A binder for this site had to reconcile three kinds of chemistry: strand backbones that need hydrogen-bond partners, nonpolar side chains that need shelter from water, and charged groups that are costly to bury unpaired. The target came from a PAS domain S-box/diguanylate cyclase (GGDEF) domain-containing protein of Massilia sp. LC238.

Target sequence: MLTAFGHRLTASVRRTDVVARLAGDEFVVLLDHLHDPCHDAAQVVDKILLAASQPYPEVAGRTEPGATIGMALHNPGDSADRLLSRADAAMYVAKNAGKNRAAYEREGQWVLRGN

The binder was a 68-residue miniprotein that met the target with two strands, a helix and several loops.

Starting sequence: QNDVELTSPHLALVFIRPDAPGAGGAAEPLKELEILQMIVEEEESEEERRSRMEALQLAQQLHRRRQQ

The two are predicted to dock like this:
């Protein structure tokens, strides 16, 4: 079943994007060379939310599929630690918003996606 | 001291967690980072290689933070 979710992630991103699994059933996608970073990253986030919301054939009707997503854009001058911290904060915001939700910061404001 | 130097100008980091516990697979926690996709193109430029390595290093740093 982990493979199924991982496949949904890789199918939602470009072939050259990096996808990895972390401890605790968390995953990360690294998107680079974005033409319109905020817009392009948000589209990928929407694709992931849609893919994650689909039933798994083996357990349909017994699970509540979906994903919680935190996204952060690299800004000039960011350290890696600051970028990671902003993504963590976004994940926390998305978690508080409910199931199958994503969050990221734009112009000092939280943006929520999904439902 | 293991901070990744970020040189890529248009990077986005996306964290994803399945909503249902165990819905996406085994409950066994991972000790090491698992790469699900990291493709090296035959015509990879030096900039593309640097970007890919930065992405890997970011994933590794995040993995360490999550193990705390």
């Amino acid at each position: 079943m982990l493979t199924a979710f991982g496949h949904r992630l890789t199918a939602s991103v470009r072939r050259t994007d990096v996808v990895a699994r972390l401890a605790g059933d968390e995953f990360v996608v690294l998107l680079d060379h974005l033409h319109d970073p905020c817009h392009d990253a948000a589209q990928v986030v929407d694709k992931i939310l849609l893919a994650a919301s689909q039933p798994y054939p083996e357990v349909a009707g017994r699970t509540e599929p979906g994903a919680t997503i935190g996204m952060a854009l690299h800004n000039p001058g960011d350290s890696a630690d600051r970028l990671l911290s902003r993504a963590d904060a976004a994940m926390y915001v998305a978690k508080n918003a409910g199931k199958n939700r994503a969050a990221y910061e734009r112009e000092g404001q939280w943006v929520l996606r999904g439902n | 001291q293991n901070d990744v130097e970020l040189t890529s100008p248009h990077l986005a980091l996306v964290f994803i967690r399945p909503d249902a516990p165990g819905a996406g697979g085994a409950a066994e926690p991972l000790k090491e980072l698992e790469i699900l996709q990291m493709i090296v193109e035959e015509e990879e430029s030096e900039e593309e290689r640097r970007s890919r390595m930065e992405a890997l290093q970011l994933a590794q740093q995040l993995h360490r933070r999550r193990q705390q």

All structures and effects were computed rather than measured, with each effect inferred by comparing predicted interfaces. Each variant was made from, and judged against, the best design so far, called the parent sequence. Residues belong to the binder unless identified as the target's.

## Variant 1

V4A+L30I+L36Y reduced predicted binding. On the second strand, L36 had rested against target V19, A20 and F27. The larger tyrosine left target A20 and reached target L2, G6 and R21. Both loop substitutions also added contacts, but some were lost elsewhere, including that of I16 with target I48. Local gains may therefore have cost fit across the interface.

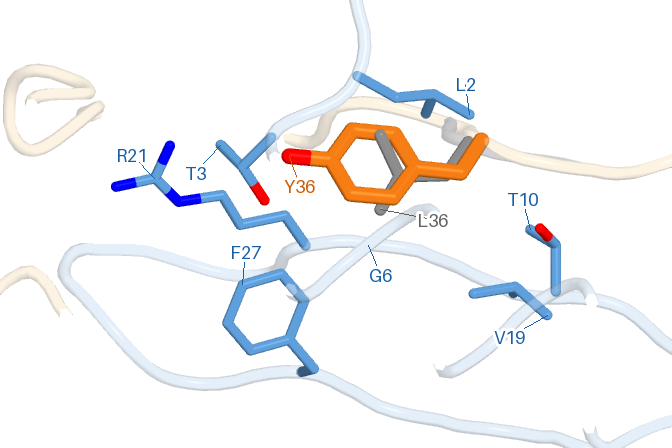
L36Y is shown near target L2, G6, V19 and F27, with the old side chain gray, the new one orange and target residues blue. The close-ups each come from a single predicted structure, whose polar contacts are dashed; some don't hold up in repeat predictions, and the text doesn't count them.

## Variant 2

D19H, at the end of the first strand, left predicted binding essentially unchanged. Histidine preserved the backbone hydrogen bond to target G66 and still bonded to target T68, suggesting that the negative charge was dispensable.

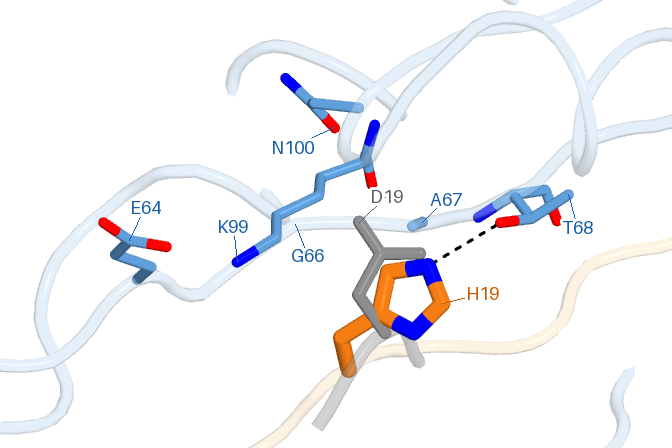
D19H is shown with target G66, A67, T68 and K99.

## Variant 3

The calculation disfavored L6I+E28N+L36F. In the loops, I6 retained leucine's contacts and N28 only grazed the target. F36 reached the same partners as tyrosine had, while L30 lost target R21. The repeated result hinted that an aromatic ring suited position 36 poorly, although neither ring was tested alone.

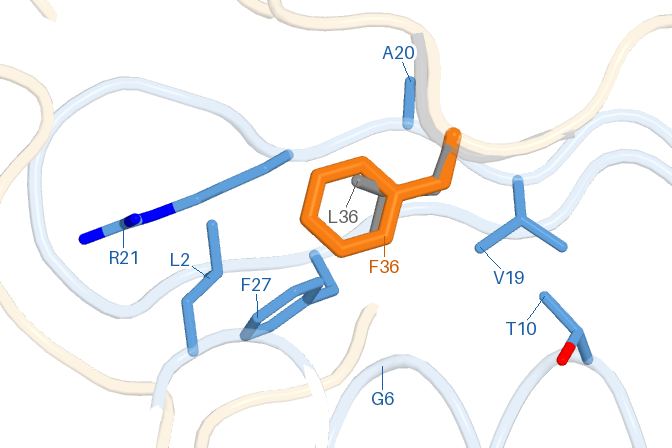
L36F is shown with target L2, G6, V19, R21 and F27.

## Variant 4

Predicted binding fell with P9K+H10F+L58F. Loop residue H10 had formed backbone hydrogen bonds with target H33 and L34. Phenylalanine gave these up and lay against target L30 instead. Removing the neighboring proline may have helped reshape the loop, while in the helix F58 exchanged target L84 for L83.

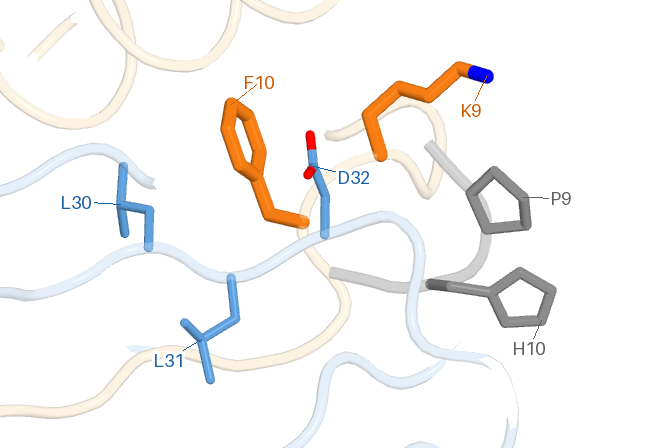
H10F and P9K are shown near target L30, L31 and D32, with the old binder superimposed on the new pose.

## Variant 5

V4K made no appreciable difference to predicted binding. This loop position, previously at the fringe of the interface, gained a backbone hydrogen bond to target A80. F15 lost some packing elsewhere, which may have offset the gain.

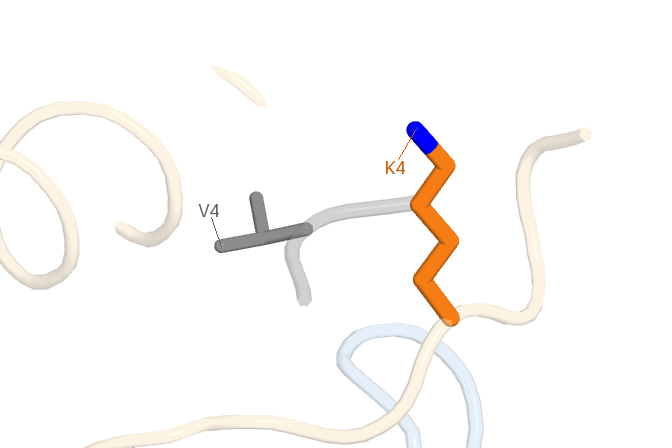
V4K is shown with the old binder superimposed on the new pose and no target residue near enough to draw.

## Variant 6

I16M+E34Y+E48Q was strongly disfavored, and no reliable complex was predicted. On the first strand, I16 had sat among target F5, L9, F27, V29, I48 and I69. E34 on the second strand had paired with the backbone of target R21, whereas helical E48 was peripheral. The strand substitutions were thus the likelier causes.

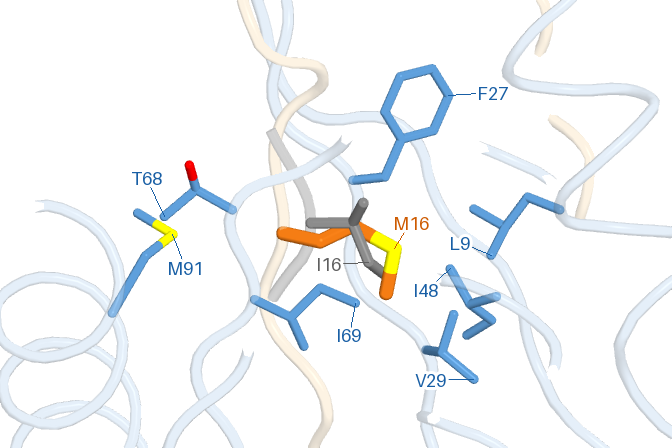
I16M is shown with target L9, F27, V29, I48 and I69.

## Variant 7

With G22N, predicted binding stayed about the same. The loop glycine had only brushed target D25, and asparagine found no lasting partner, as expected of a position contributing little to recognition.

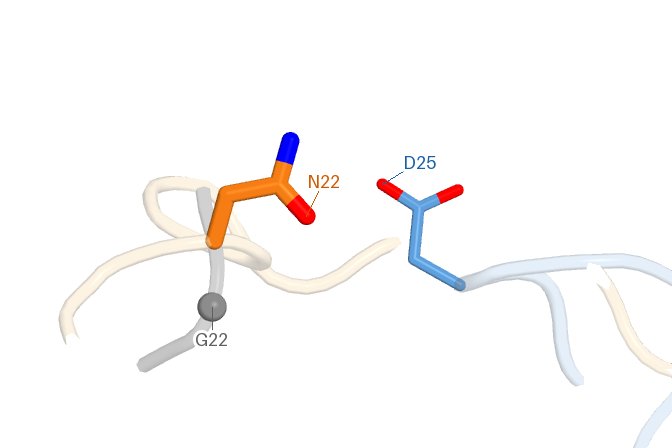
G22N is shown with target D25.

## Variant 8

A12H+I16R+E41G sharply reduced predicted binding. R16 kept its backbone bond to target F27 but brought a charge among nonpolar side chains, probably at a high cost in lost hydration. G41 removed a loop salt bridge to target R15. The bulkier H12 reached target L34 and P37 from the first strand, while nearby H10 lost its backbone pairing. Any of these could have contributed.

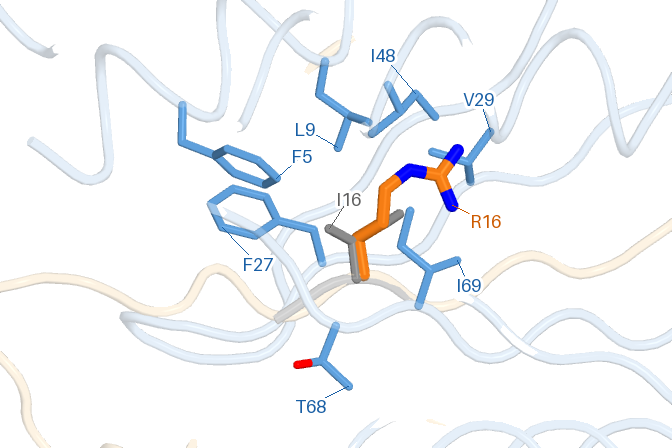
I16R is shown with target F5, L9, V29, I48 and I69.

## Variant 9

The calculation strongly disfavored L6N+L13V+E34D. Polar N6 lost leucine's packing against target H74 and A80, and D34 no longer paired with target R21. On the first strand, V13 kept its backbone bond and still touched target L83 and L84, so the clearer losses lay at the other two positions.

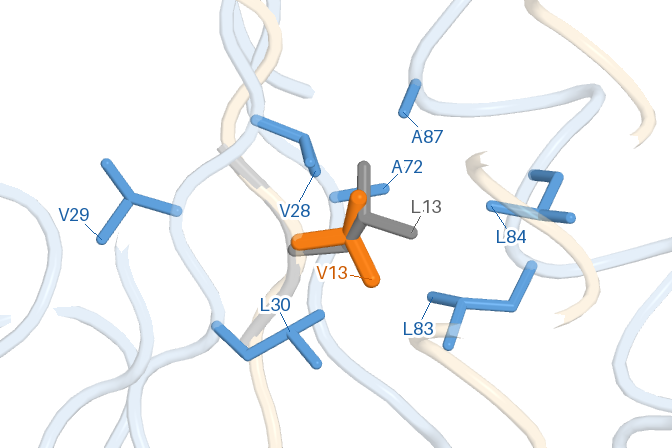
L13V is shown with target V28, L30, L83, L84 and A87.

## Variant 10

V4A+L13H+I35F greatly reduced predicted binding and left the binder's placement uncertain. V4 and second-strand I35 had made little contact, but L13 had nestled against target V28, L83 and L84. A polar imidazole plausibly suited that hydrophobic patch badly, though its effect was not isolated.

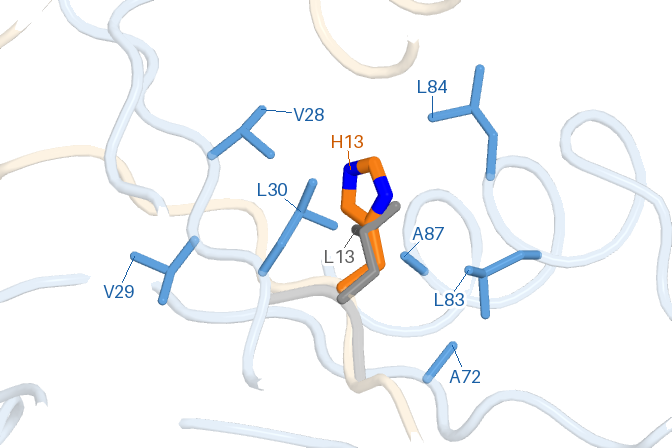
L13H is shown with target V28, A72, L83 and L84.

## Variant 11

Q37L alone caused a large drop in predicted binding. From the second strand, the glutamine side chain had hydrogen-bonded to the backbone of target R14, R15 and D17. Leucine has no side-chain donor or acceptor, and it made only glancing contact. Backbone pairing with target V19 also disappeared, suggesting that the amide had anchored this stretch.

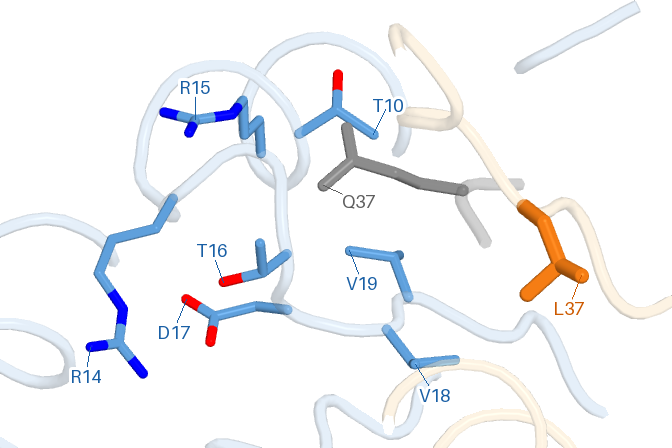
Q37L is shown with target R14, R15, D17 and V19.

## Variant 12

Q37I was also strongly disfavored by the calculation, this time without a dependable model of the complex. A second aliphatic replacement had failed to stand in for glutamine, reinforcing the inference that this target loop required hydrogen bonds.

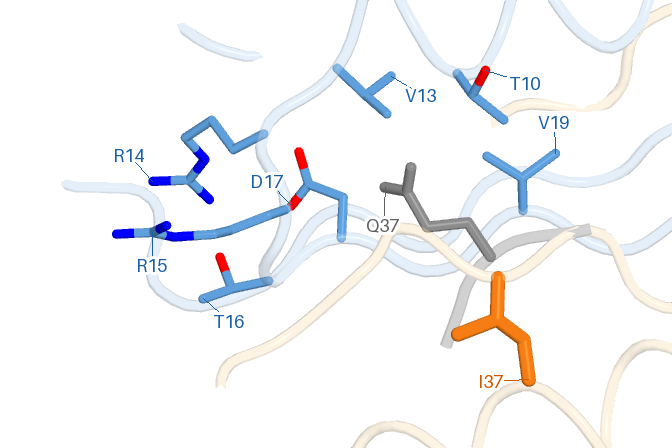
Q37I is shown with target T10, R14, R15 and D17.

## Variant 13

H10N+F15L+D19Y improved predicted binding and became the parent sequence. N10 preserved the loop's backbone bonds to target H33 and L34. On the first strand, the smaller L15 retained target V28, A87 and D88 but released target M91. Y19 traded several of aspartate's hydrogen bonds for added packing against target P65. A better steric fit was plausible, but no single substitution could be credited.

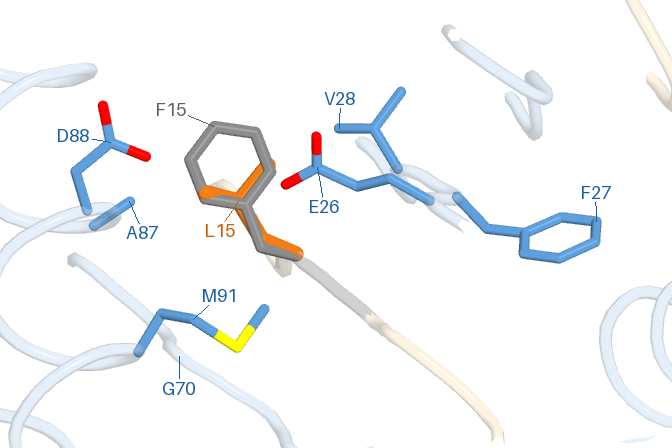
F15L is shown with target V28, A87, D88 and M91.

## Variant 14

Predicted binding was little changed by P9S+L15N+L33F, which was not retained. N15 exchanged leucine's packing for a hydrogen bond to target E26 and contact with target M91, keeping its backbone bond to target G70. In the loops, F33 added target A20 and S9 was marginal. Position 15 apparently tolerated polarity in this combination.

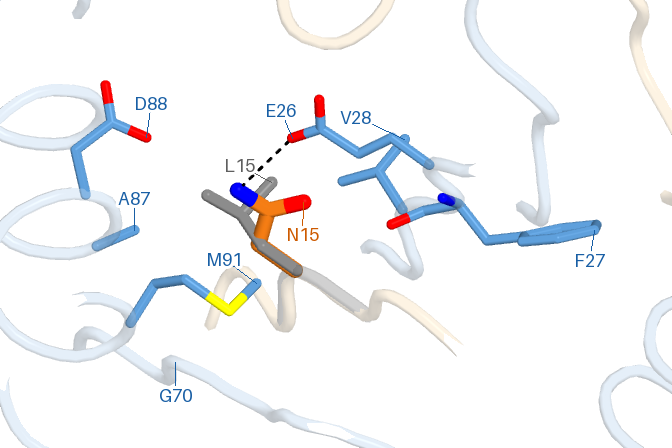
L15N is shown with target E26, V28, G70 and M91.

## Variant 15

V14I+L15M+I39R was disfavored by the calculation. On the first strand, I14 extended its nonpolar contacts and M15 exchanged target V28 for L84. Loop residue I39 had leaned on target R15, so arginine there brought two positive charges together. That repulsion may have outweighed the added packing.

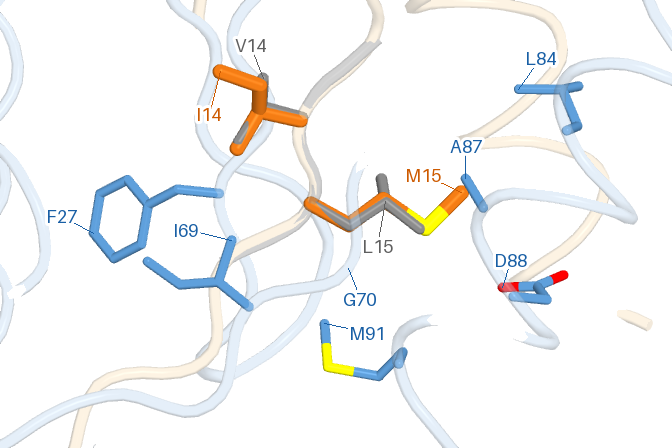
V14I and L15M are shown with target I69, G70, L84, A87 and D88.

## Variant 16

N10D+L11Q+L36Y lowered predicted binding. All three positions kept their backbone bonds, although D10 stopped packing against target H33 and first-strand Q11 added packing against target H74. Y36 again reached target G6 and R21, while S8 lost its bond to target D32. Suspicion returned to the ring at 36, though placing D10 near acidic target D32 offered another explanation.

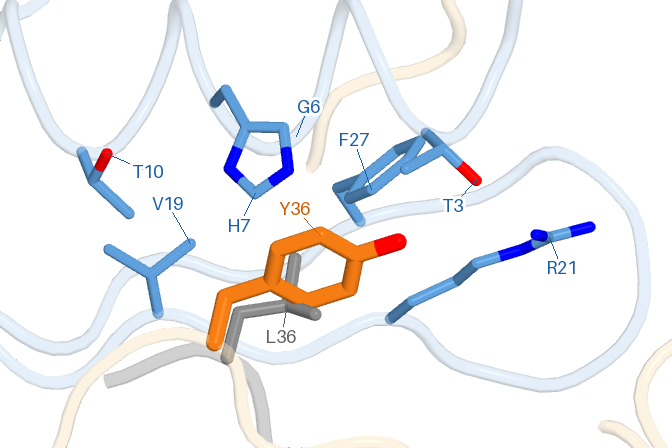
L36Y is shown with target G6, V19, R21 and F27.

## Variant 17

P18A was favored by the calculation and carried into the parent sequence. In the first strand, proline had touched target F5 and F27 but lacked a backbone NH to donate. Alanine kept the first contact and formed a backbone hydrogen bond with target D25. Completing the strand pairing probably explained the gain, perhaps helped by new packing of P21 against target Y56.

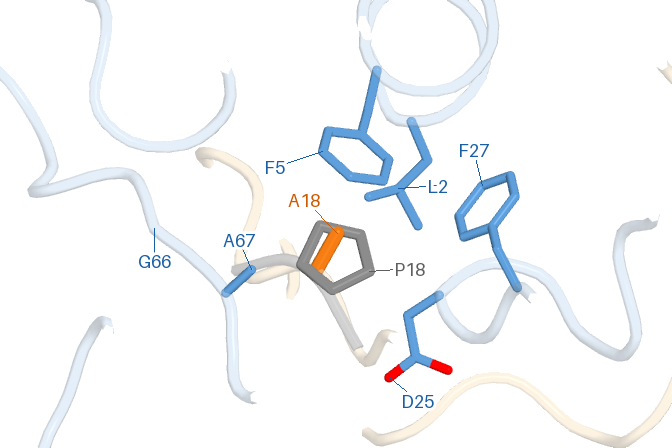
P18A is shown with target F5, D25 and F27.

## Variant 18

Predicted binding fell steeply with L6F+P21E+R65E, and no trustworthy arrangement emerged. In the loops, L6 had contacted target H74, A80 and L83, and P21 had lain against target Y56, V59 and T63. Helical R65 had formed salt bridges with target D81 and D88. Reversing that charge was a likely liability, though inseparable from the loop substitutions.

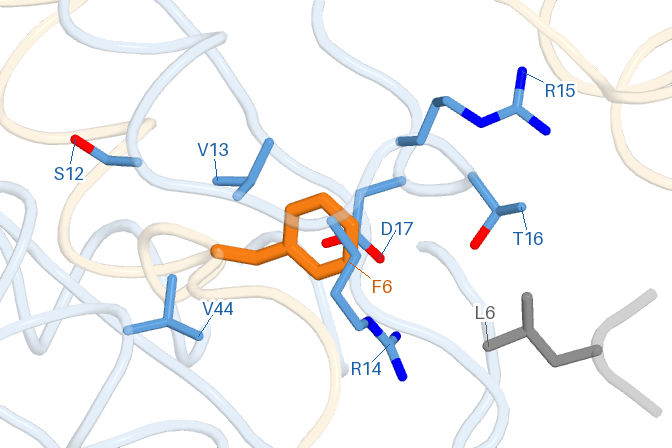
L6F is shown near target S12, V13, R14 and R15, with the variant superimposed on the parent's pose.

## Variant 19

V14L left predicted binding about level and was not adopted. Leucine maintained backbone pairing and added packing against target V29 and I69, but neighboring L13 lost target L83 and L84. The extra bulk seemed merely to redistribute contacts along the strand.

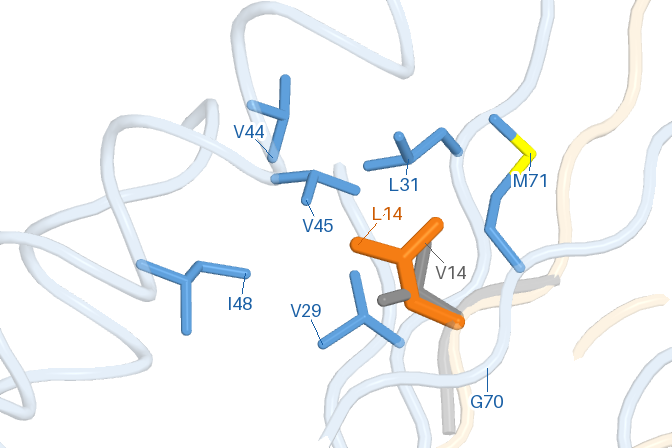
V14L is shown with target V29, L31, V45 and M71.

## What the predictions favored

The best design carried H10N+F15L+P18A+D19Y, and its predicted binding was much improved over the start, with a confidently modelled interface.

Final sequence: QNDVELTSPNLALVLIRAYAPGAGGAAEPLKELEILQMIVEEEESEEERRSRMEALQLAQQLHRRRQQ

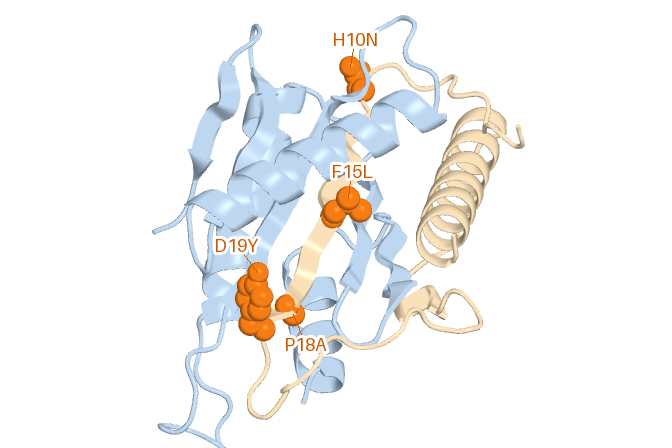
The final complex is shown with the target pale blue, the binder pale orange and side chains that differ from the start as orange spheres.

The predictions favored continuous backbone pairing from binder positions 10 to 19, including an available NH at 18, with further pairing at 34, 36 and 37. The clearest side-chain preference was glutamine at 37, whose amide engaged the backbone of a target loop. Combined substitutions suggested, less securely, aliphatic residues at 6, 13, 16 and 36, an acid at 41 facing target R15, and arginine at 65 facing target D81 and D88. Positions 4, 14, 15, 19 and 22 allowed some variety.

The calculation disfavored aliphatic replacements at 37 and preferred alanine to proline at 18. It also disfavored combinations that put polar groups into the hydrophobic patches at 13 and 16, aromatic rings at 36, or like charges opposite the target at 39 and 65.